Substitutions in a minibinder against secondary thiamine-phosphate synthase enzyme

The target was secondary thiamine-phosphate synthase enzyme from Eubacteriales.

Target sequence: MKTYRQQLIITSDEPEQFLNLSYEVEECVRRSLISDGLCVVYSQHTTSAVFLENDREQLYTDWSEMLKKIVPGESEYKVDYSSAGAAHMKQMLLGASVTVPITDGRLELGPRQYIMYGDFDGCREKTVLVKIIGE

Starting minibinder sequence: SEPLARLLRAFERFLRKVVARFEKEVDDPVEDLAQDARDLFEGFLRSFRRYAKKLGFTKQEVKDLAKYFKKEFKKLLPKLVKEKKAKKGQ

The two are predicted to dock like this:
């Protein structure tokens, strides 16, 4: 049983941004030399999320509109006023991590699945941990 | 170079995903599969540009690589469409 750990440094270009991390995570899998196991992709910040979805710009718009309806940016949040409070709520809804199986040295993602990253308090440096365990 | 190899592997992974989508889908119209692939390619280009910038490629190098990827994708997609139509006709 082997383990591999890689930290990805991500700085988004917008206050709210969705990014596809799949290609960078596949490089981690390749470098790990683990062919059968589990890959955890884990946001180390409470204002960014990791989830599995399709990489479509139209979906980014739909997700943003849905999240705005559920978590209005101008609502009063006890934790912090402004977009920071909303960013915490959005992250909680989407979650901090995904676990993807590794089979034959590759992420076993469905044909429309990508490892998506959402940054809701952007334009600053954030970290995503890639942790792999297997054979 | 290792930075270039990473970008080329990313493109190869993208192409494999497109091919697998065409091979596995039996119900969707071929034209919808083709449009799906074009939309996914735009997503790949967004990721590629971010990744290339992080790896230290110049704006011109990114533009040249994007042009190469577009050329290769434009060669592959019609072949997949033609092959899929032929299989459905059998």
């Amino acid at each position: 049983m082997k383990t591999y750990r890689q930290q990805l440094i991500i700085t988004s270009d917008e206050p709210e941004q969705f990014l596809n991390l799949s290609y960078e995570v596949e490089e981690c899998v390749r470098r790990s030399l683990i062919s059968d196991g589990l890959c955890v992709v884990y946001s180390q910040h409470t204002t960014s999320a990791v989830f599995l979805e399709n990489d479509r710009e139209q979906l980014y718009t739909d997700w943003s509109e849905m999240l705005k309806k559920i978590v209005p940016g101008e609502s009063e949040y006890k934790v912090d006023y402004s977009s920071a409070g909303a960013a915490h709520m959005k992250q909680m809804l989407l979650g901090a991590s995904v676990t993807v199986p590794i089979t034959d040295g590759r992420l076993e993602l469905g044909p429309r699945q990508y490892i998506m990253y959402g940054d809701f308090d952007g334009c600053r440096e954030k970290t995503v941990l890639v942790k792999i365990i297997g054979e | 170079s290792e930075p270039l190899a990473r970008l080329l592997r990313a493109f190869e992974r993208f192409l494999r995903k497109v091919v697998a989508r065409f091979e596995k889908e039996v119900d969707d119209p071929v034209e919808d599969l083709a449009q799906d692939a074009r939309d996914l390619f735009e997503g790949f280009l967004r990721s590629f540009r971010r990744y290339a910038k992080k790896l230290g490629f110049t704006k011109q190098e990114v533009k040249d690589l994007a042009k190469y990827f577009k050329k290769e994708f434009k060669k592959l997609l019609p072949k997949l469409v033609k092959e899929k139509k032929a299989k459905k006709g059998q």

All structures and binding outcomes described here were computed, and none was tested by experiment.

1. As a result of R16E, predicted affinity toward the target was gained over the starting design. In binder helix 1, R16 had rested against target R106, putting like charges side by side. Glutamate formed a salt bridge with that arginine instead, and binder R13 also came to lie against it. Turning repulsion into attraction probably explained the gain, and this mutant became the best design so far.

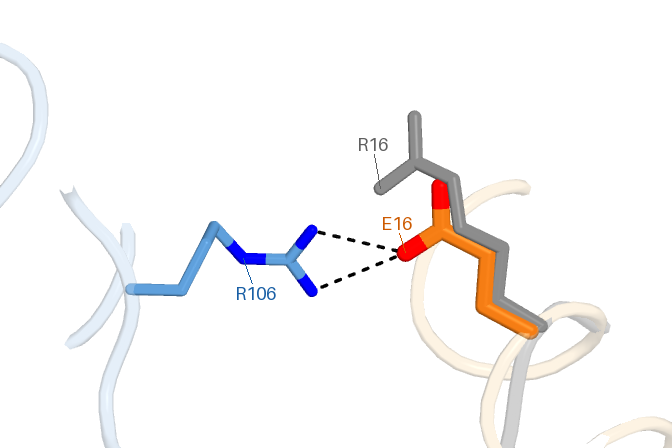
R16E beside target R106, with the old side chain in gray, the new one in orange and the target in blue. Dashes in these pictures mark polar contacts in a single prediction; the text counts only contacts that most of the models share.

2. For R50L, the model expected binding to fall sharply. In binder helix 2, R50 had touched target L19, hydrogen bonded to the backbone of target N20 and paired with target E24. Leucine can supply neither polar interaction, a plausible cause of the loss, although the mutant could not be placed reliably enough to read its contacts. R50 was kept.

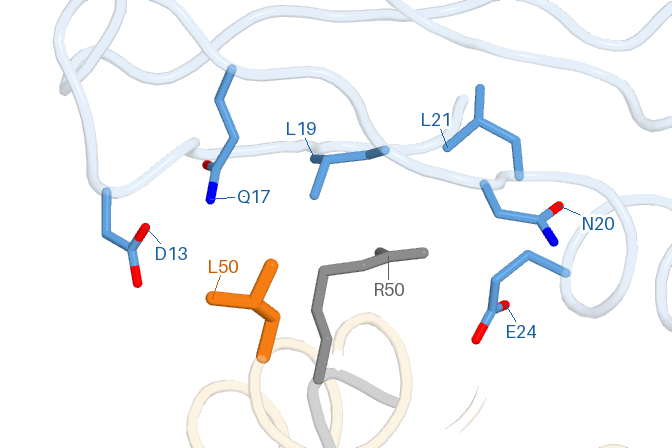
R50L among target L19, N20, L21 and E24.

3. The predicted outcome for R9Q, compared with the best design so far, was a large loss. In binder helix 1, R9 had formed a salt bridge with target E27 while lying against the like-charged target R30. Neutral glutamine cannot make a salt bridge, which may have mattered, but no trustworthy complex emerged to show the cause. The substitution was dropped.

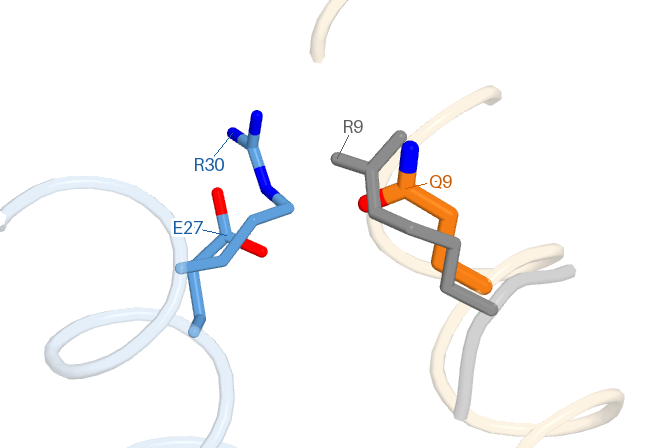
R9Q beside target E27 and R30.

4. The F14Y mutant was predicted to bind about as well as the best design so far. Either ring at this helix 1 position sat against target Y23, and the added hydroxyl found no new partner on the target. The binder kept F14.

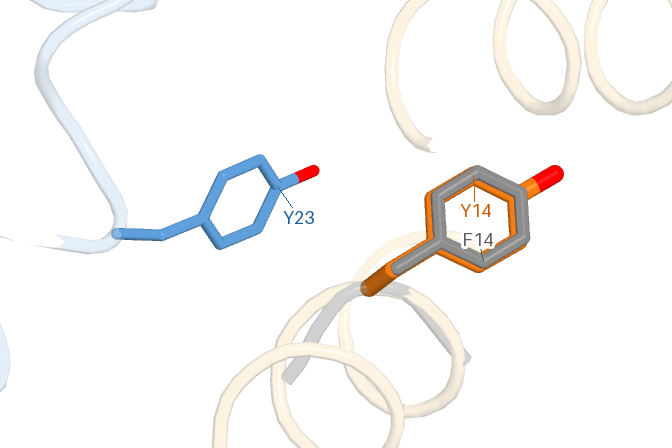
F14Y next to target Y23.

5. With L40N, a great deal of predicted affinity was gained. In binder helix 2, L40 had simply leaned on target Y114. Asparagine preserved that contact and added hydrogen bonds to target N54, Y114 and the backbone of D55, suggesting that this site suited a small polar amide. Elsewhere, binder R6 paired with target E27, while binder R21 traded its packing against target R112 for hydrogen bonds to target Y114 and the P111 backbone. L40N was carried forward.

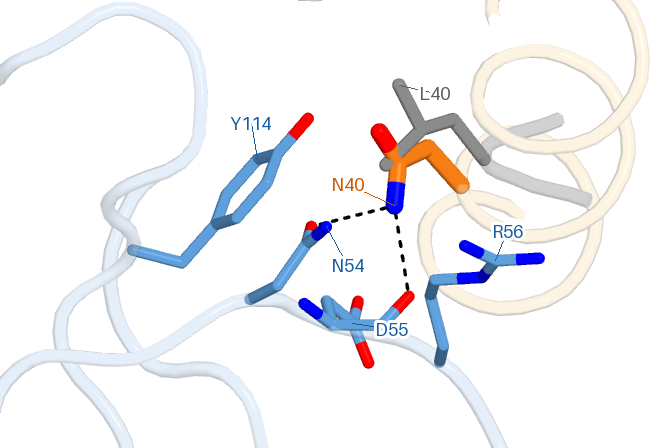
L40N among target N54, D55, R56 and Y114.

6. For R50L, now made in the design carrying N40, the model expected binding to fall. Leucine still reached target L19, but the hydrogen bond to the target N20 backbone and the salt bridge with target E24 were gone. Packing also lapsed between binder R21 and target P111, and between binder S47 and target Y23. Hydrophobic contact apparently could not replace the polar end of arginine, so R50 stayed.

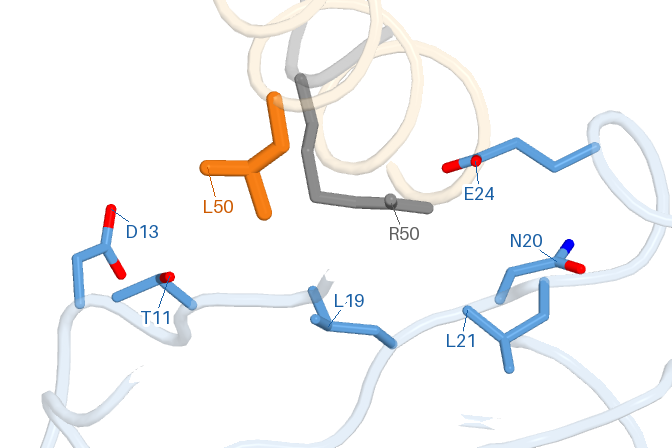
R50L with target T11, L19, N20 and E24.

7. The computed outcome for R13F+D36E+Y51I, against the best design so far, was a gain. In helix 1, binder F13 lay against target Y23 and E26, giving up the arginine's salt bridge with target E27 but also its unfavorable closeness to target R106. In helix 2, binder E36 kept a hydrogen bond to target N54 and touched target R56, without the aspartate's salt bridges to target R56 and R112. Binder I51 met target E24 as tyrosine had. Neighboring contacts shifted too, with binder K24 reaching target P111 and binder R6 losing its pairing with target E27. No substitution could be credited alone, and all three were carried forward.

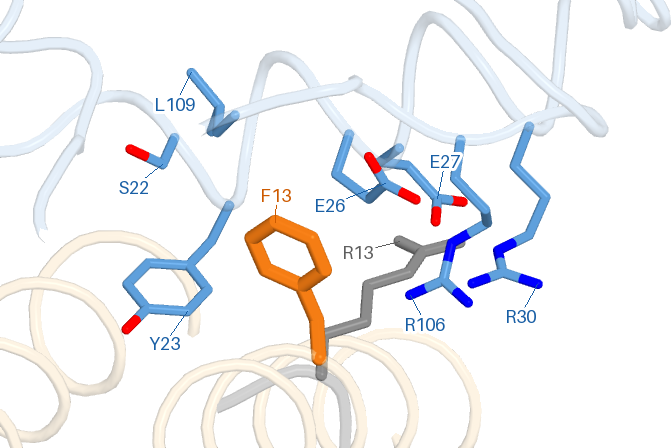
R13F among target Y23, E26, E27 and R106.

8. As for F13Y+R21E+F44I, this mutant was predicted to bind far worse. Binder Y13 added contact with target R106, and binder I44 still touched target Y23. Binder E21 replaced a like-charge encounter with target R112 by a salt bridge. That arginine also paired with binder E36 but lost its bridge to binder E25. These mostly favorable-looking contacts did not explain the loss, and none of the substitutions was kept.

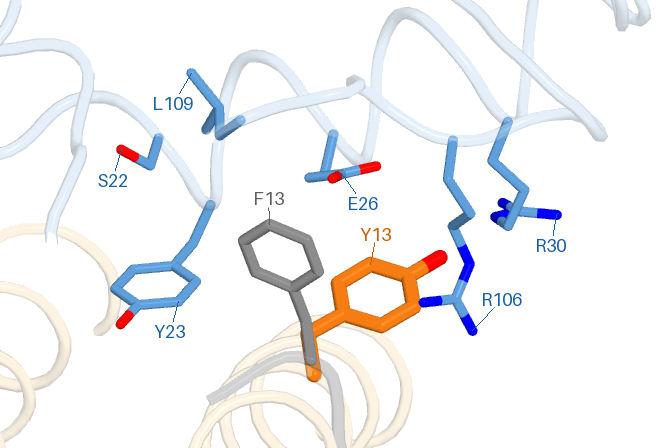
F13Y among target Y23, E26 and R106.

9. As a result of Q35W+D39Y+N40V, much of the predicted affinity was lost. In binder helix 2, Q35 had only grazed target R56, D39 had formed a salt bridge with it, and N40 had hydrogen bonded to target N54 and the D55 backbone. The mutant's position on the target was too uncertain to interpret. More hydrophobic side chains probably suited this polar loop poorly, but the blame could not be divided among them. All three were discarded.

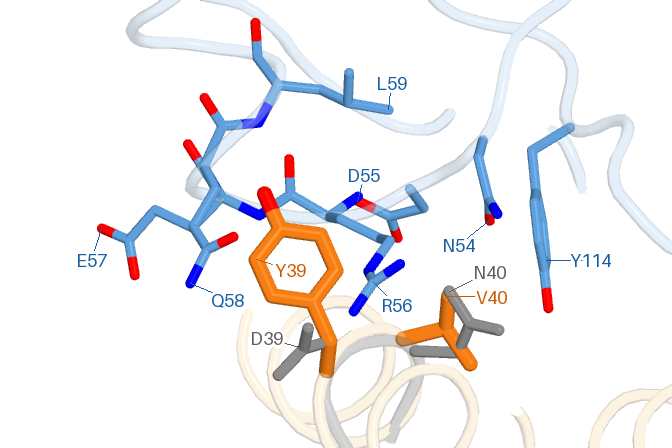
N40V and D39Y, laid onto the earlier design's pose, near target N54, D55, R56 and Y114.

10. For A20D+R21L+K84L, the model expected binding to rise. In helix 1, binder D20 settled against target P111, which alanine had hardly reached. Binder L21 kept the packing with target P111 and R112 without placing a positive charge beside the latter. Binder E25 and E36 also gained packing against this loop, while position 84 in helix 3 made no lasting target contact before or after. Relief of repulsion was a plausible contributor, though no mutant isolated it. This became the best design so far.

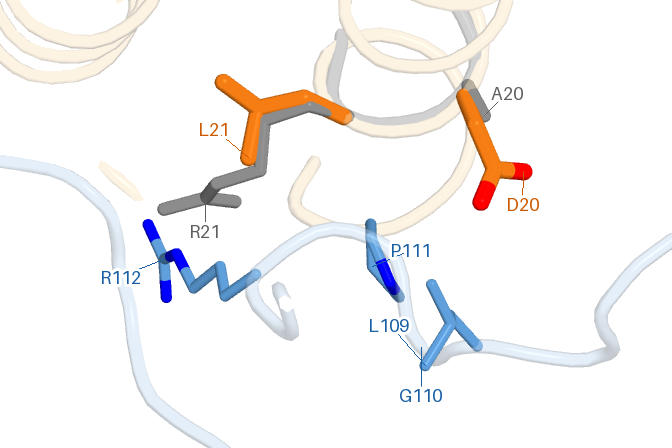
R21L and A20D beside target G110, P111 and R112.

11. The predicted outcome for E25V, relative to the best design so far, was a wash. Valine in this binder loop stayed against target P111 and R112 but gave up the salt bridge to R112, suggesting that this charge pair was dispensable. E25 was retained.

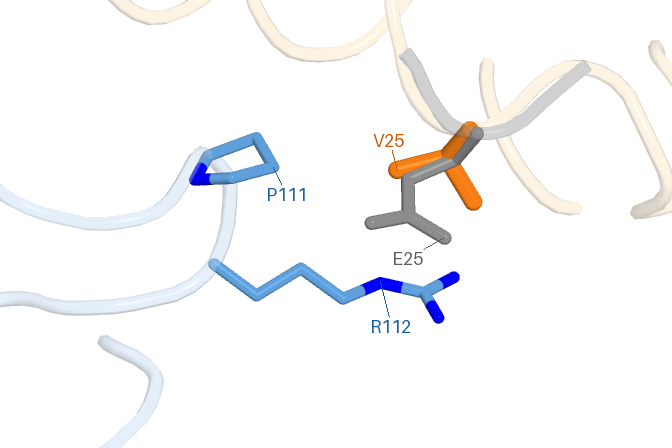
E25V beside target P111 and R112.

12. The F44Y mutant came out about the same in predicted binding. Tyrosine in binder helix 2 rested on target Y23 just as phenylalanine had, and its hydroxyl made no new interaction across the interface. F44 stayed.

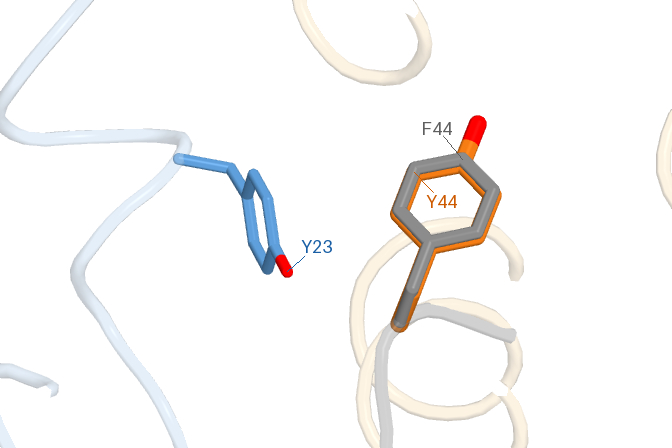
F44Y next to target Y23.

13. With D20Y, predicted affinity was neither gained nor lost. The aspartate had touched target P111, and the larger tyrosine extended to target G110 as well. Covering more of this loop seemed to bring no benefit, so the binder kept D20.

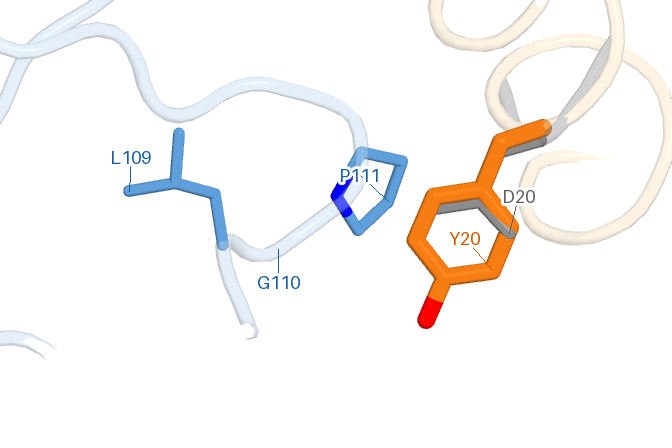
D20Y near target L109, G110 and P111.

14. For D20V, the model expected binding to hold. Valine only brushed target P111, loosening the contact that aspartate had made. With acidic, aromatic and branched side chains all faring alike, binder position 20 appeared undemanding. D20 again remained.

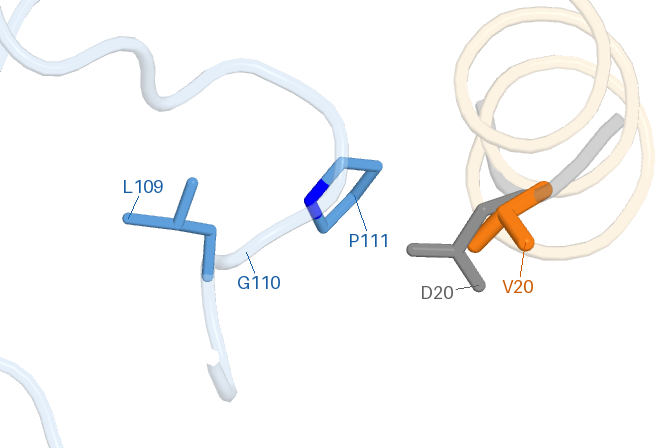
D20V near target L109, G110 and P111.

15. The computed outcome for R9E was a draw with the best design so far. Arginine had paired with target E27 while sitting close to the positive target R30, whereas glutamate paired with R30. Binder R6 took up a salt bridge with target E27, and binder F13 reached target S22. Either charge could thus find a partner here, which might explain the contrast with neutral glutamine, although that was tried in an earlier design. R9 was kept.

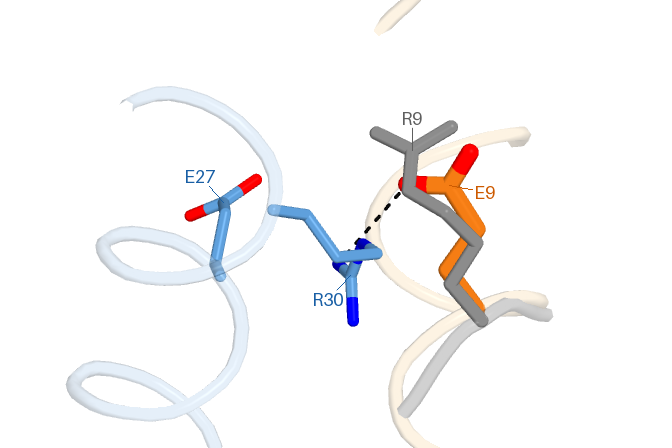
R9E beside target E27 and R30.

16. As for D39N, the mutant was expected to bind about equally well. Asparagine remained against target R56 and replaced the salt bridge with a hydrogen bond, so a neutral polar partner seemed sufficient there. The binder retained D39.

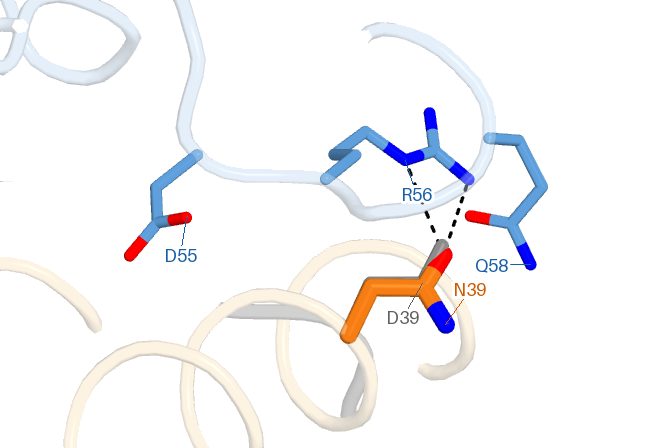
D39N near target D55, R56 and Q58.

17. As a result of F14M, modelled affinity was essentially unchanged. Methionine took over the ring's contact with target Y23, and binder N40 regained a hydrogen bond to target Y114. Flexible hydrophobic bulk apparently served as well as an aromatic ring, and F14 stayed.

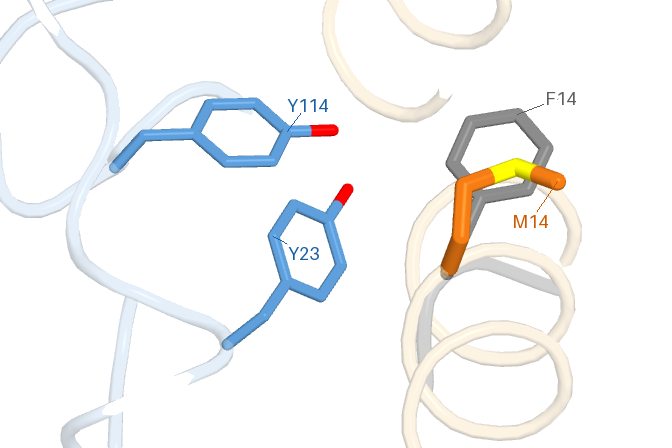
F14M with target Y23 and Y114.

18. For A10I+F13Y+Q35R, the model expected binding to stay level. Binder I10 touched target Y23, and binder Y13 touched target Y23 and E26, as their predecessors had. Binder R35 brought a positive charge near target R56, while binder R6 gained a salt bridge with target E27. The effects may have been small or may have cancelled, and the set was not adopted.

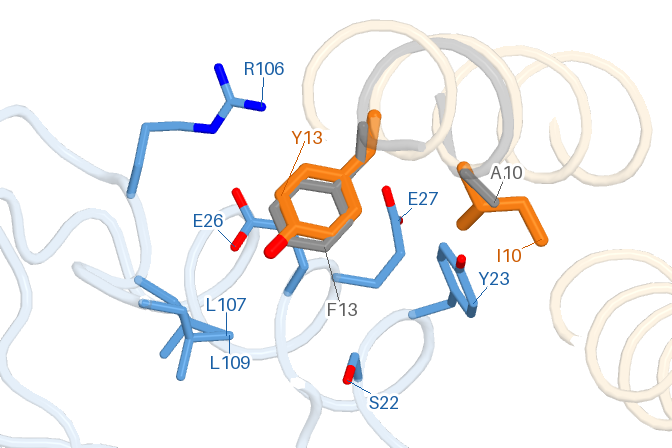
F13Y and A10I among target S22, Y23, E26 and E27.

19. The predicted outcome for D28P, against the best design so far, was a wash. Aspartate in the binder loop had formed a salt bridge with target R112, whereas proline scarcely reached it. As at binder position 25, the individual charge pair seemed to matter little. D28 was kept.

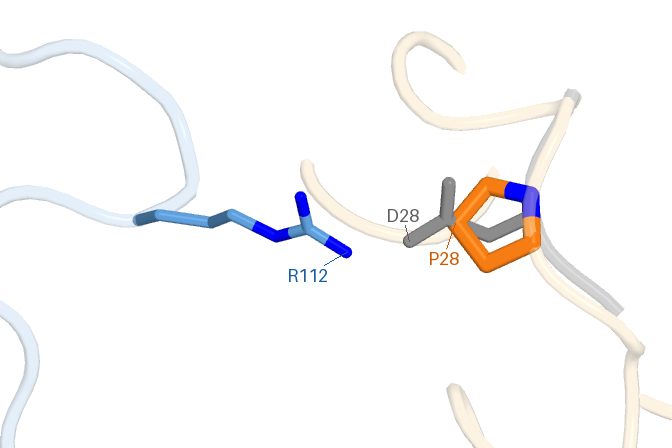
D28P next to target R112.

The best design overall was mutant 10, which carried R13F+R16E+A20D+R21L+D36E+L40N+Y51I+K84L relative to the start. It was predicted to bind far better than the starting design, and its interface was modelled with confidence.

Final sequence: SEPLARLLRAFEFFLEKVVDLFEKEVDDPVEDLAQEARDNFEGFLRSFRRIAKKLGFTKQEVKDLAKYFKKEFKKLLPKLVKELKAKKGQ

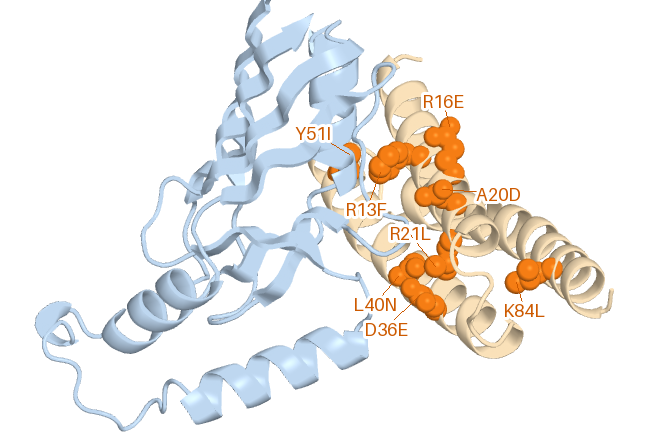
The whole final complex, with the target in pale blue, the binder in pale orange and the side chains that differ from the start as orange spheres.

Against this target, the predictions favored well-placed polar side chains. The clearest cases were binder N40, whose amide hydrogen bonded to the target's N54 and D55 loop, binder R50, which engaged the target's N20 backbone and E24, and binder E16 opposite target R106. Binder position 9, near target E27 and R30, appeared to want a charge of either sign.

Around target Y23, the favored design presented hydrophobic side chains at binder positions 10, 13, 14 and 44, with tyrosine or methionine tolerated at 14 and tyrosine at 44. Binder F13, like L21 against target P111 and R112, was favored only as part of a combination. Binder K17 bonded to the target's G110 and Q113 backbone, and binder R46 to target D55, E57 and Y60, but neither was varied. Binder positions 20, 25 and 28 were permissive, and 39 accepted a neutral amide.

The predictions argued against leucine at binder position 40 or 50, arginine at 16 and glutamine at 9. They also disfavored F13Y+R21E+F44I as a set, and the combined replacement of polar binder residues 35, 39 and 40 with more hydrophobic ones facing the target's N54 to R56 loop.